The target is a K Homology domain-containing protein from a eukaryote.

Target sequence: MSAEDNAQSSGQDVTGEVTQTFDRLTMNDRPVGPDGQPIPRTDEEYNESPLTLRAIVTSKEAGVIIGKGGQNVADLRDKTGVKAGVSKVVPGVHDRVLTVTGPLNAISRAYKIVAGALLEGAPQMGMGGVINANGTHPIRLLISHNQMGTIIGRQGLKIKQIQDVSGVRMVAQKEMLPQSTERIVEVQGTPDGIEKAVWEIGKCLIDDAERGYGTVLYNPTIKASGSVPLNNGVGMGGGNRSYNRTGHGADFSDAPPSYRRGPSDASSRPPPPTTNEDGEELQTQNISIPSDMVGCIIGRGGSKISEIRKSSGARISIAKAPHDESGERMFTITGSASSNEKALYLLYENLEAEKMRRSQGAQE

Starting minibinder sequence: QSREYLKRFLIRFAEKNGYSYDVLDDDGDVDTSSSAYRIFHLVALIRRIIRQIENGGDDDDDEYSRMLRIMRRFQ

The two are predicted to dock like this:
Amino acid sequence: MSAEDNAQSSGQDVTGEVTQTFDRLTMNDRPVGPDGQPIPRTDEEYNESPLTLRAIVTSKEAGVIIGKGGQNVADLRDKTGVKAGVSKVVPGVHDRVLTVTGPLNAISRAYKIVAGALLEGAPQMGMGGVINANGTHPIRLLISHNQMGTIIGRQGLKIKQIQDVSGVRMVAQKEMLPQSTERIVEVQGTPDGIEKAVWEIGKCLIDDAERGYGTVLYNPTIKASGSVPLNNGVGMGGGNRSYNRTGHGADFSDAPPSYRRGPSDASSRPPPPTTNEDGEELQTQNISIPSDMVGCIIGRGGSKISEIRKSSGARISIAKAPHDESGERMFTITGSASSNEKALYLLYENLEAEKMRRSQGAQE
Amino acid sequence: QSREYLKRFLIRFAEKNGYSYDVLDDDGDVDTSSSAYRIFHLVALIRRIIRQIENGGDDDDDEYSRMLRIMRRFQ
């Protein structure tokens, strides 16, 4: 099935095409072990490729991390060699994003320094609960939904191993953040524990980099615009009541919100990765569409994409620019499997109509 | 043997996209009634039609077209 070595750009590379793609597959020359899996990397190999690891911080936390006149973040860069920055302040937006890029060992040290700074600044930030953590502080990492399984592991064994080695507590939040395919992994620990945890998490991300391709990054500035229009919907509540109670809870699914009304009591370990309160598993499907075809799917004034969102019930976000050199823009579709299926079908219908329109116009 | 080829493809697709064992039935065969199967079918259709639009025609040796032909045989 795999004639990989010759596929420089052709469609013979099928798997995963909705997201990344062939060029990563065709560059797959890592040695594999007897079981057909890549041989585990050494620590030095983990540090050879740059990684970017992002975290959500509050405005007060951002102030502590940046420091007066930017001194603290400049010192962070000097001490670790990473690229680091915090997103700009935008009125009405409460979340900011710390972005750290570099070798994994440097990223781990950077997050240790960040955690230490946040611990020292915690009294002034007035952080409820977090200040009572006995010398620990949470860091809220942004991790691709598709890579969460590797971090949690079968039966939660990987996340338990990471917690044991690092001494931190980790919680992988179930919900993806608005207009993104990222979820929060909260890592609460001492600065030394967070350094170890970030190292272990980063190894998982590097080993599973292919599942991170096509991730729609969380951008807190889009949250504000999305929330107003998204108040429609039927169900908004969804939308209506359930949602509009909100408080809205979700009952958005229905009844009294139960966002998790039920059963998710504790018998299990780490939270189930992706179920909504209705018991349906939420899934994310990424698919790349050439930029010149995106308009036919959006429609005039957004009319077609609005119809697709409404009819399917899925959340659909479209990357503003092509993700890579392919010229294709990523569509990220999130919802129950049946909602995603409806969304994909409607997408397909729009492309089929576009094909017909092009053939009529071109004639031959 | 086309059944095993499709099964391996669907398993890899499900792993890449976070679907767990939904693609197989209790006997370990492809579950053509599963949502993962239907979603994969739609993704393949979308990729094929994109290629048809870009190339002005169909490329029968493309892997999505091959999968679609195999899937048609299991209906």
């Amino acid at each position: 099935m795999s004639a990989e070595d010759n596929a420089q750009s052709s469609g013979q590379d099928v798997t995963g095409e909705v997201t990344q793609t062939f060029d990563r597959l065709t560059m797959n020359d890592r040695p594999v072990g007897p079981d057909g899996q890549p041989i585990p990397r050494t620590d030095e190999e983990y540090n050879e490729s740059p990684l970017t690891l992002r975290a959500i911080v509050t405005s007060k936390e951002a102030g502590v991390i940046i420091g007066k006149g930017g001194q603290n973040v400049a010192d962070l860069r000097d001490k670790t060699g990473v690229k680091a920055g915090v997103s700009k302040v935008v009125p009405g937006v409460h979340d900011r994003v710390l972005t750290v890029t570099g070798p994994l060992n440097a990223i781990s040290r950077a997050y240790k320094i960040v955690a230490g700074a946040l611990l020292e600044g915690a009294p002034q930030m007035g952080m409820g609960g977090v200040i009572n953590a006995n010398g620990t502080h949470p860091i809220r990492l942004l991790i691709s939904h598709n890579q969460m399984g590797t971090i949690i592991g079968r039966q939660g064994l990987k996340i338990k191993q990471i917690q044991d080695v690092s001494g931190v507590r980790m919680v992988a939040q179930k919900e993806m953040l608005p207009q993104s395919t990222e979820r929060i992994v909260e890592v609460q620990g001492t600065p030394d524990g967070i350094e170890k945890a970030v190292w272990e998490i980063g190894k998982c991300l590097i080993d599973d980099a292919e599942r991170g391709y096509g991730t729609v990054l969380y951008n807190p500035t889009i949250k504000a615009s999305g929330s107003v229009p998204l108040n429609n919907g039927v169900g908004m509540g969804g939308g209506n009541r359930s949602y509009n109670r909100t408080g809205h809870g979700a009952d958005f699914s229905d009844a009294p919100p139960s966002y998790r009304r039920g059963p998710s009591d504790a018998s299990s370990r780490p939270p189930p990765p992706t179920t909504n309160e209705d018991g349906e598993e939420l899934q994310t499907q990424n698919i790349s569409i050439p930029s010149d075809m995106v308009g036919c799917i959006i429609g005039r004034g957004g009319s077609k994409i609005s119809e697709i969102r409404k009819s399917s019930g899925a959340r659909i976000s479209i990357a503003k620019a092509p993700h890579d050199e392919s010229g294709e823009r990523m569509f990220t579709i999130t919802g129950s499997a049946s909602s995603n299926e409806k969304a994909l079908y409607l997408l397909y219908e729009n492309l089929e109509a576009e094909k017909m329109r092009r053939s009529q116009g071109a004639q031959e | 043997q086309s059944r095993e080829y499709l099964k391996r493809f669907l398993i890899r697709f499900a792993e890449k996209n976070g679907y767990s064992y939904d693609v197989l039935d209790d006997d370990g065969d492809v579950d053509t009634s599963s949502s993962a199967y239907r979603i994969f079918h739609l993704v393949a259709l979308i990729r094929r039609i994109i290629r048809q639009i870009e190339n002005g025609g169909d490329d029968d040796d493309d892997e999505y077209s091959r999968m679609l032909r195999i899937m048609r045989r299991f209906q």

All structures and binding outcomes here are computational predictions, and none comes from an assay.

Trial 1 changes the binder's leucine 45 to tyrosine and glutamine 52 to tyrosine, both in helix 2. Predicted binding is reduced. Tyr45 keeps leucine's contact with target Tyr348 and reaches Tyr213 and the backbone of Arg211, while Tyr52 rests against target Lys355 without glutamine's hydrogen bond. The binder moves, so the bulky rings may fit poorly despite the added contacts.

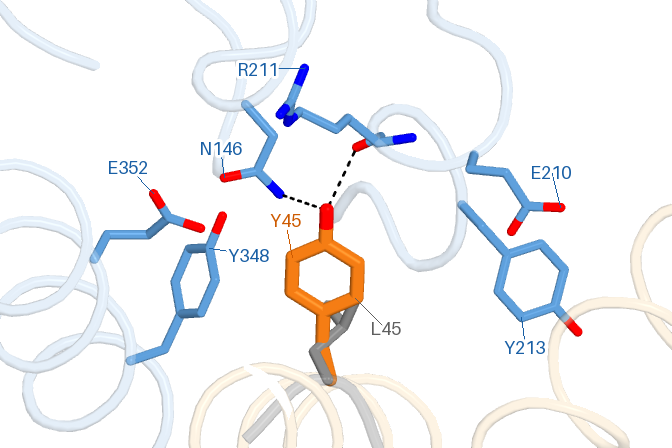
Leucine 45 to tyrosine near target Arg211, Tyr213 and Tyr348, with the old side chain gray, the new one orange and target residues blue. Here and below, any dashes link polar atoms that lie close in one sampled model; the text counts only contacts that most of the models share.

Trial 2 changes lysine 16 to leucine in helix 1 and tyrosine 19 to arginine in the following loop. Predicted binding is essentially unchanged. Neither residue at position 16 holds the target. Tyr19 lies against target Gln283 and hydrogen-bonds to Gln285, whereas Arg19 bonds to Gln283, with the binder in a different orientation. Either polar group seems acceptable beside these glutamines. The starting design remains the baseline.

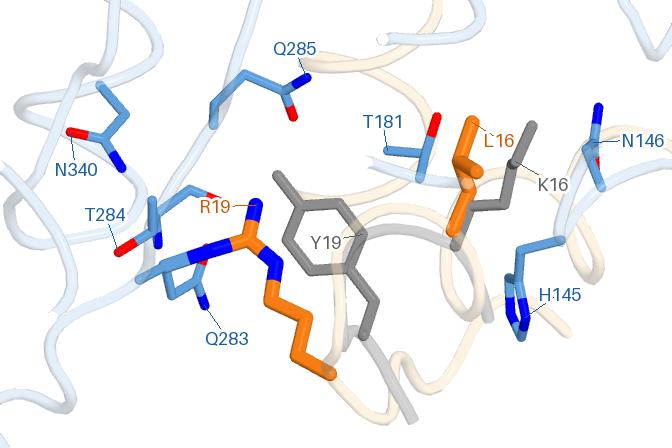
Tyrosine 19 to arginine and lysine 16 to leucine, with target Gln283, Thr284 and Gln285.

Trial 3 makes two replacements in helix 2, arginine 38 to asparagine and glutamine 52 to asparagine. By the model, this design is much less likely to bind, and it cannot be placed reliably. In the baseline, Arg38 forms a salt bridge with target Glu341 and Gln52 hydrogen-bonds to Lys355. Short, neutral asparagine cannot make the bridge and may not reach the lysine; either loss could matter.

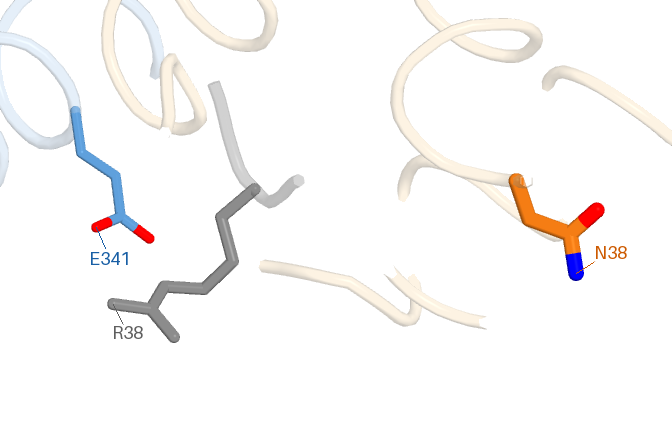
Arginine 38 to asparagine beside target Glu341.

In trial 4, isoleucine 39 to arginine in helix 2 accompanies glutamate 63 to serine in helix 3. Predicted affinity is far lower, and no dependable complex emerges. Glu63 has no lasting partner on the target, but Ile39 nestles against Ala337, Glu341 and Leu344. A long, charged side chain in that partly hydrophobic spot is the likelier cause.

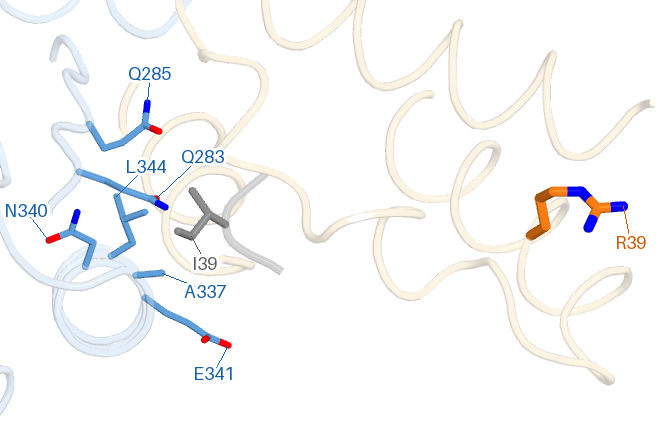
Isoleucine 39 to arginine among target Gln285, Ala337, Glu341 and Leu344.

Trial 5 changes arginine 47 to lysine in helix 2 and glutamate 63 to proline in helix 3. Predicted binding is improved. Arg47 bonds to target Glu328 and the Ser288 backbone, while Lys47 only grazes Ile287 and Ser288. Pro63, however, offers a nonpolar ring to target Val18 and Thr19.

As the binder resettles, its Phe9 meets target Glu17 and Val18 and its Arg12 pairs with Glu17, though its Asn17 lets go of Gln285. Engaging the target's N-terminal region plausibly explains the gain, but neither replacement is tested alone. Both enter the baseline.

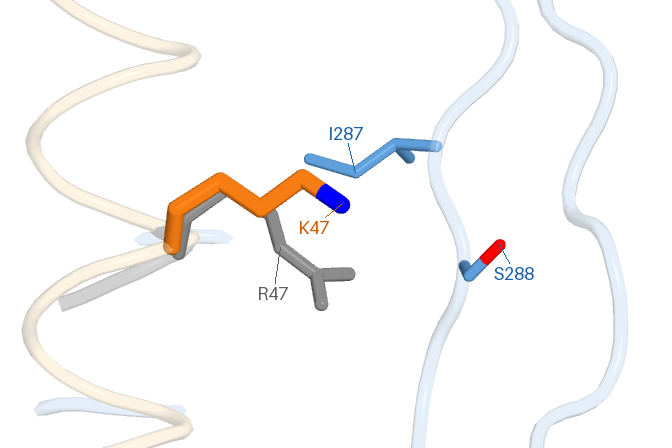
Arginine 47 to lysine beside target Ile287 and Ser288.

Trial 6 changes arginine 66 to leucine and arginine 73 to glutamine in helix 3, leaving predicted affinity about the same. Position 66 trades a salt bridge with target Asp23 and contact with Met27 for hydrophobic contact with Val18 and Phe22. Position 73, formerly brushing Thr52, also meets Phe22, but the binder's Met67 loses that ring. Gains and losses appear to cancel, and the baseline stands.

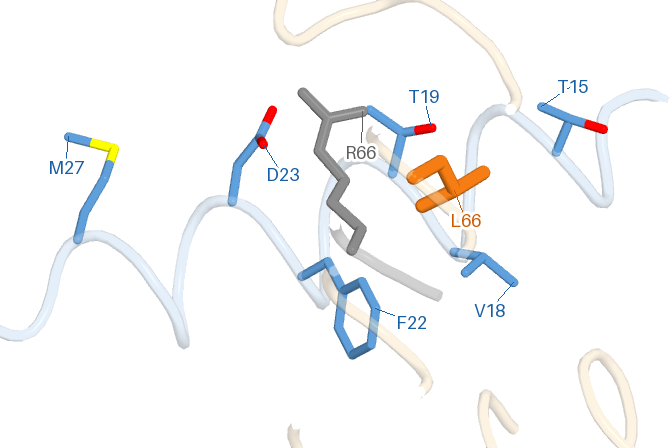
Arginine 66 to leucine near target Val18, Phe22, Asp23 and Met27.

Trial 7 combines glutamate 15 to arginine in helix 1 with serine 35 to alanine in helix 2. Predicted affinity is higher. Ser35 only skims target Ala337, and neither new residue keeps hold of the target, so direct contacts do not explain the result. Elsewhere, the binder's Lys16 and Phe40 gain target Ser9 and Val14, while its Arg69 loses a salt bridge with Glu210. Alanine's preference for helices might help indirectly. Both replacements are carried forward.

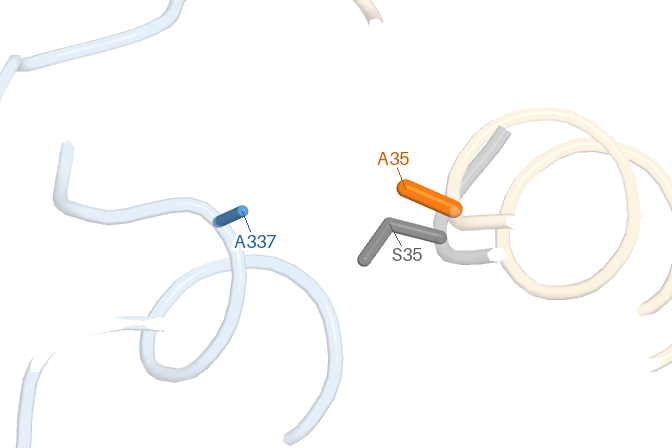
Serine 35 to alanine near target Ala337.

Trial 8 changes phenylalanine 9 to isoleucine in helix 1 and arginine 72 to valine in helix 3. Predicted binding is sharply reduced, with no trustworthy placement. In the baseline, Phe9 covers target Val14, Glu17 and Val18, while Arg72 lies along Gly212 and Tyr213 and bonds to the Gly212 backbone. Isoleucine offers less surface than the ring, and valine's side chain cannot hydrogen-bond, so both anchors may suffer.

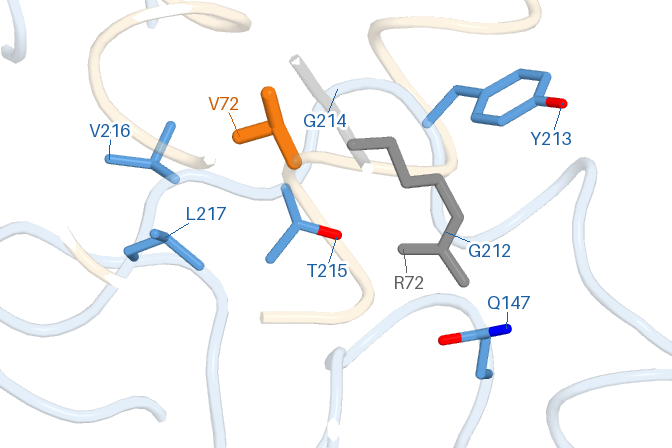
Arginine 72 to valine beside target Gly212, Tyr213 and Gly214.

Trial 9 pairs serine 20 to isoleucine, in the loop after helix 1, with methionine 67 to glutamate in helix 3. The model makes binding much less likely. The binder sits differently, with the previously unengaged position 20 touching target Gln124. Glu67 loses methionine's contact with target Phe22, probably because a carboxylate is a poor partner for an aromatic face.

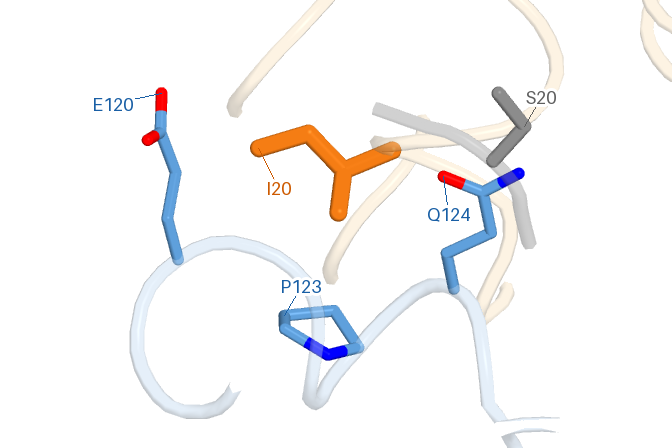
Serine 20 to isoleucine near target Glu120, Pro123 and Gln124.

Trial 10 changes proline 63 to arginine and arginine 72 to isoleucine, both in helix 3. Predicted affinity falls steeply, and the binder's position becomes uncertain. The replacements remove the proline resting on target Val18 and the side chain that bonds to Gly212. As in trial 8, a branched hydrophobic residue may be unable to stand in for Arg72, though the second replacement again clouds the cause.

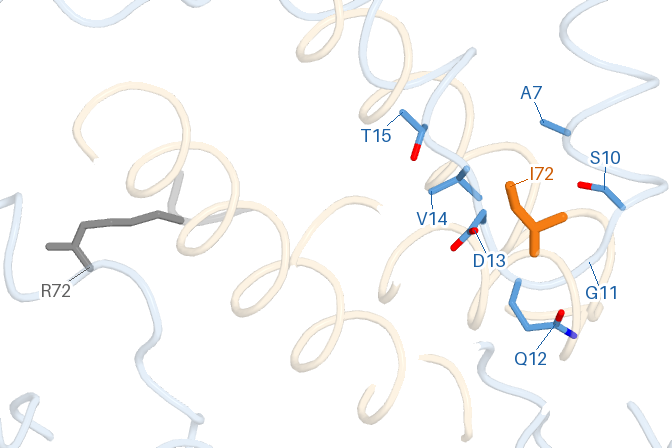
Arginine 72 to isoleucine, with target Gln12, Asp13, Val14 and Thr15.

Trial 11 changes aspartate 22 to tryptophan, in the loop after helix 1, and isoleucine 39 to methionine. Predicted binding is reduced. Position 22 stays marginal, brushing target His145 and Asn146 instead of Lys88. Met39 retains isoleucine's contacts with target Gln285, Glu341 and Leu344 and adds Asn340. Yet the binder slides, pulling its Phe9 off Glu17 and Val18 and its Asp25 off Lys83, which may outweigh the local gain.

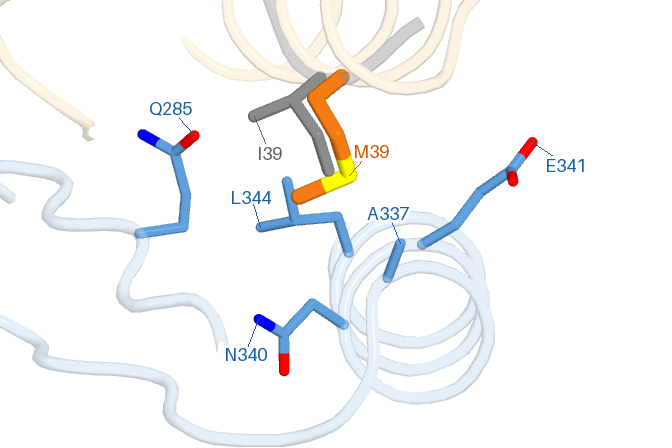
Isoleucine 39 to methionine among target Gln285, Asn340, Glu341 and Leu344.

With serine 20 to lysine and lysine 47 to serine, trial 12 has lower predicted affinity. In the current baseline, Lys47 forms salt bridges with target Asp13 and Glu328 and hydrogen-bonds to Ser288. Short, uncharged Ser47 keeps none of these. Lys20 gains a salt bridge with target Glu281, apparently too little to compensate, and the binder's Phe9 and Lys16 lose N-terminal contacts as it moves.

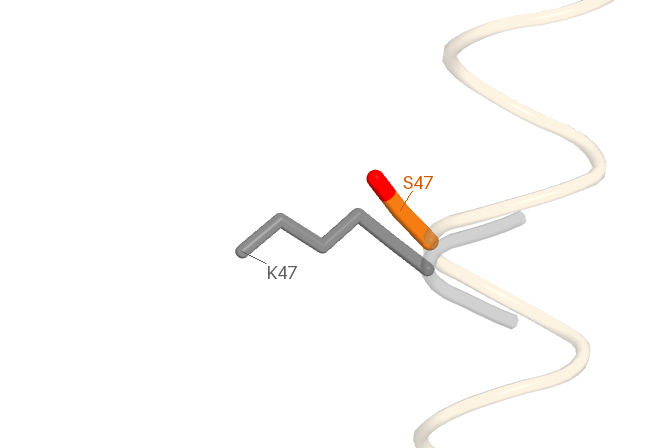
Lysine 47 to serine, with no target residue close enough to draw.

Trial 13 changes arginine 12 to leucine in helix 1 and isoleucine 39 to threonine. By the model, the design is less likely to bind. Position 12 is peripheral, grazing target Asp5 before and target Ile39 after. The binder's Thr39 keeps Gln285 but loses Glu341 and Leu344, suggesting it is too small and polar for the site. With the accompanying shift, the binder's Tyr19 loses its hydrogen bond to Gln285.

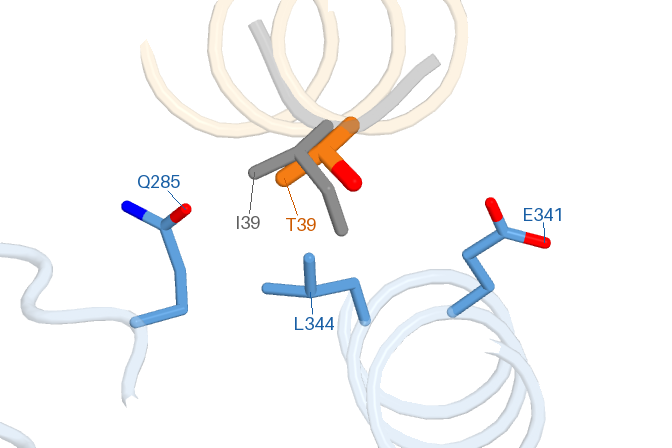
Isoleucine 39 to threonine near target Gln285, Glu341 and Leu344.

Trial 14 changes phenylalanine 9 to proline and leucine 42 to proline, and predicted binding is greatly reduced. The binder adopts another orientation, with Pro9 detached from the patch around target Val18. Pro42 still meets target Glu341, Leu344 and Tyr345 but loses Val216. Proline lacks a backbone hydrogen-bond donor, so it may also distort helices 1 and 2.

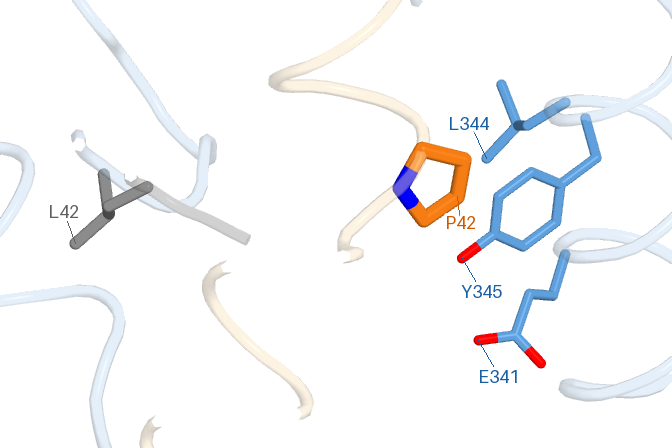
Leucine 42 to proline against target Glu341, Leu344 and Tyr345.

The best design is that of trial 7, with far better predicted binding than the start and a confidently modelled interface. It carries glutamate 15 to arginine, serine 35 to alanine, arginine 47 to lysine and glutamate 63 to proline.

Final sequence: QSREYLKRFLIRFARKNGYSYDVLDDDGDVDTSSAAYRIFHLVALIKRIIRQIENGGDDDDDPYSRMLRIMRRFQ

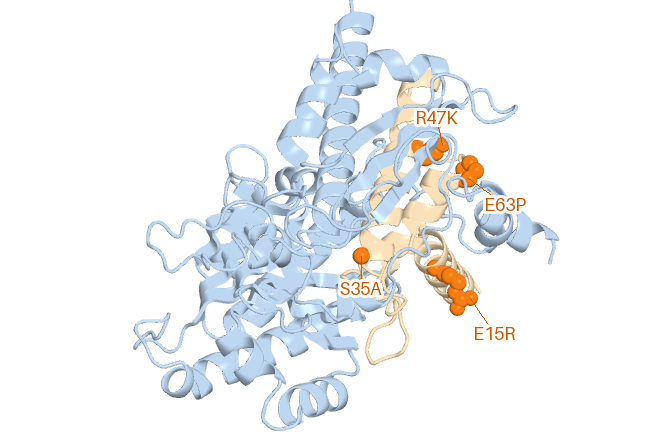
The final complex, with the target pale blue, the binder pale orange and the replaced side chains as orange spheres.

The predictions favor an unbroken helix 2 with an aliphatic face. The binder's Ile39, Leu42, Val43, Leu45, Ile46, Ile49, Ile50 and Ile53 cover target Ile287, Met293, Leu344, Tyr348, Leu351 and their neighbours, although most of these positions go untested. Long polar side chains suit the rim: Arg38 for target Glu341, a positive residue at 47 for Asp13 and Glu328, and Gln52 for Lys355.

The model also favors holding the target's N-terminal region with an aromatic ring at binder position 9 and nonpolar Pro63 and Met67, facing target Val18 and Phe22. Arg72 supplies a hydrogen bond to the target's Gly212 backbone. Binder positions 16, 19, 66 and 73 appear more tolerant.

Since every trial pairs replacements, the cautions are inferences. The predictions argue against arginine, methionine or threonine at binder position 39, proline at 9 or 42, a negative charge at 67, branched hydrophobic residues at 72, and short side chains at 38, 47 or 52. Extra bulk at 45 and 52 is also disfavored, even where it adds contacts.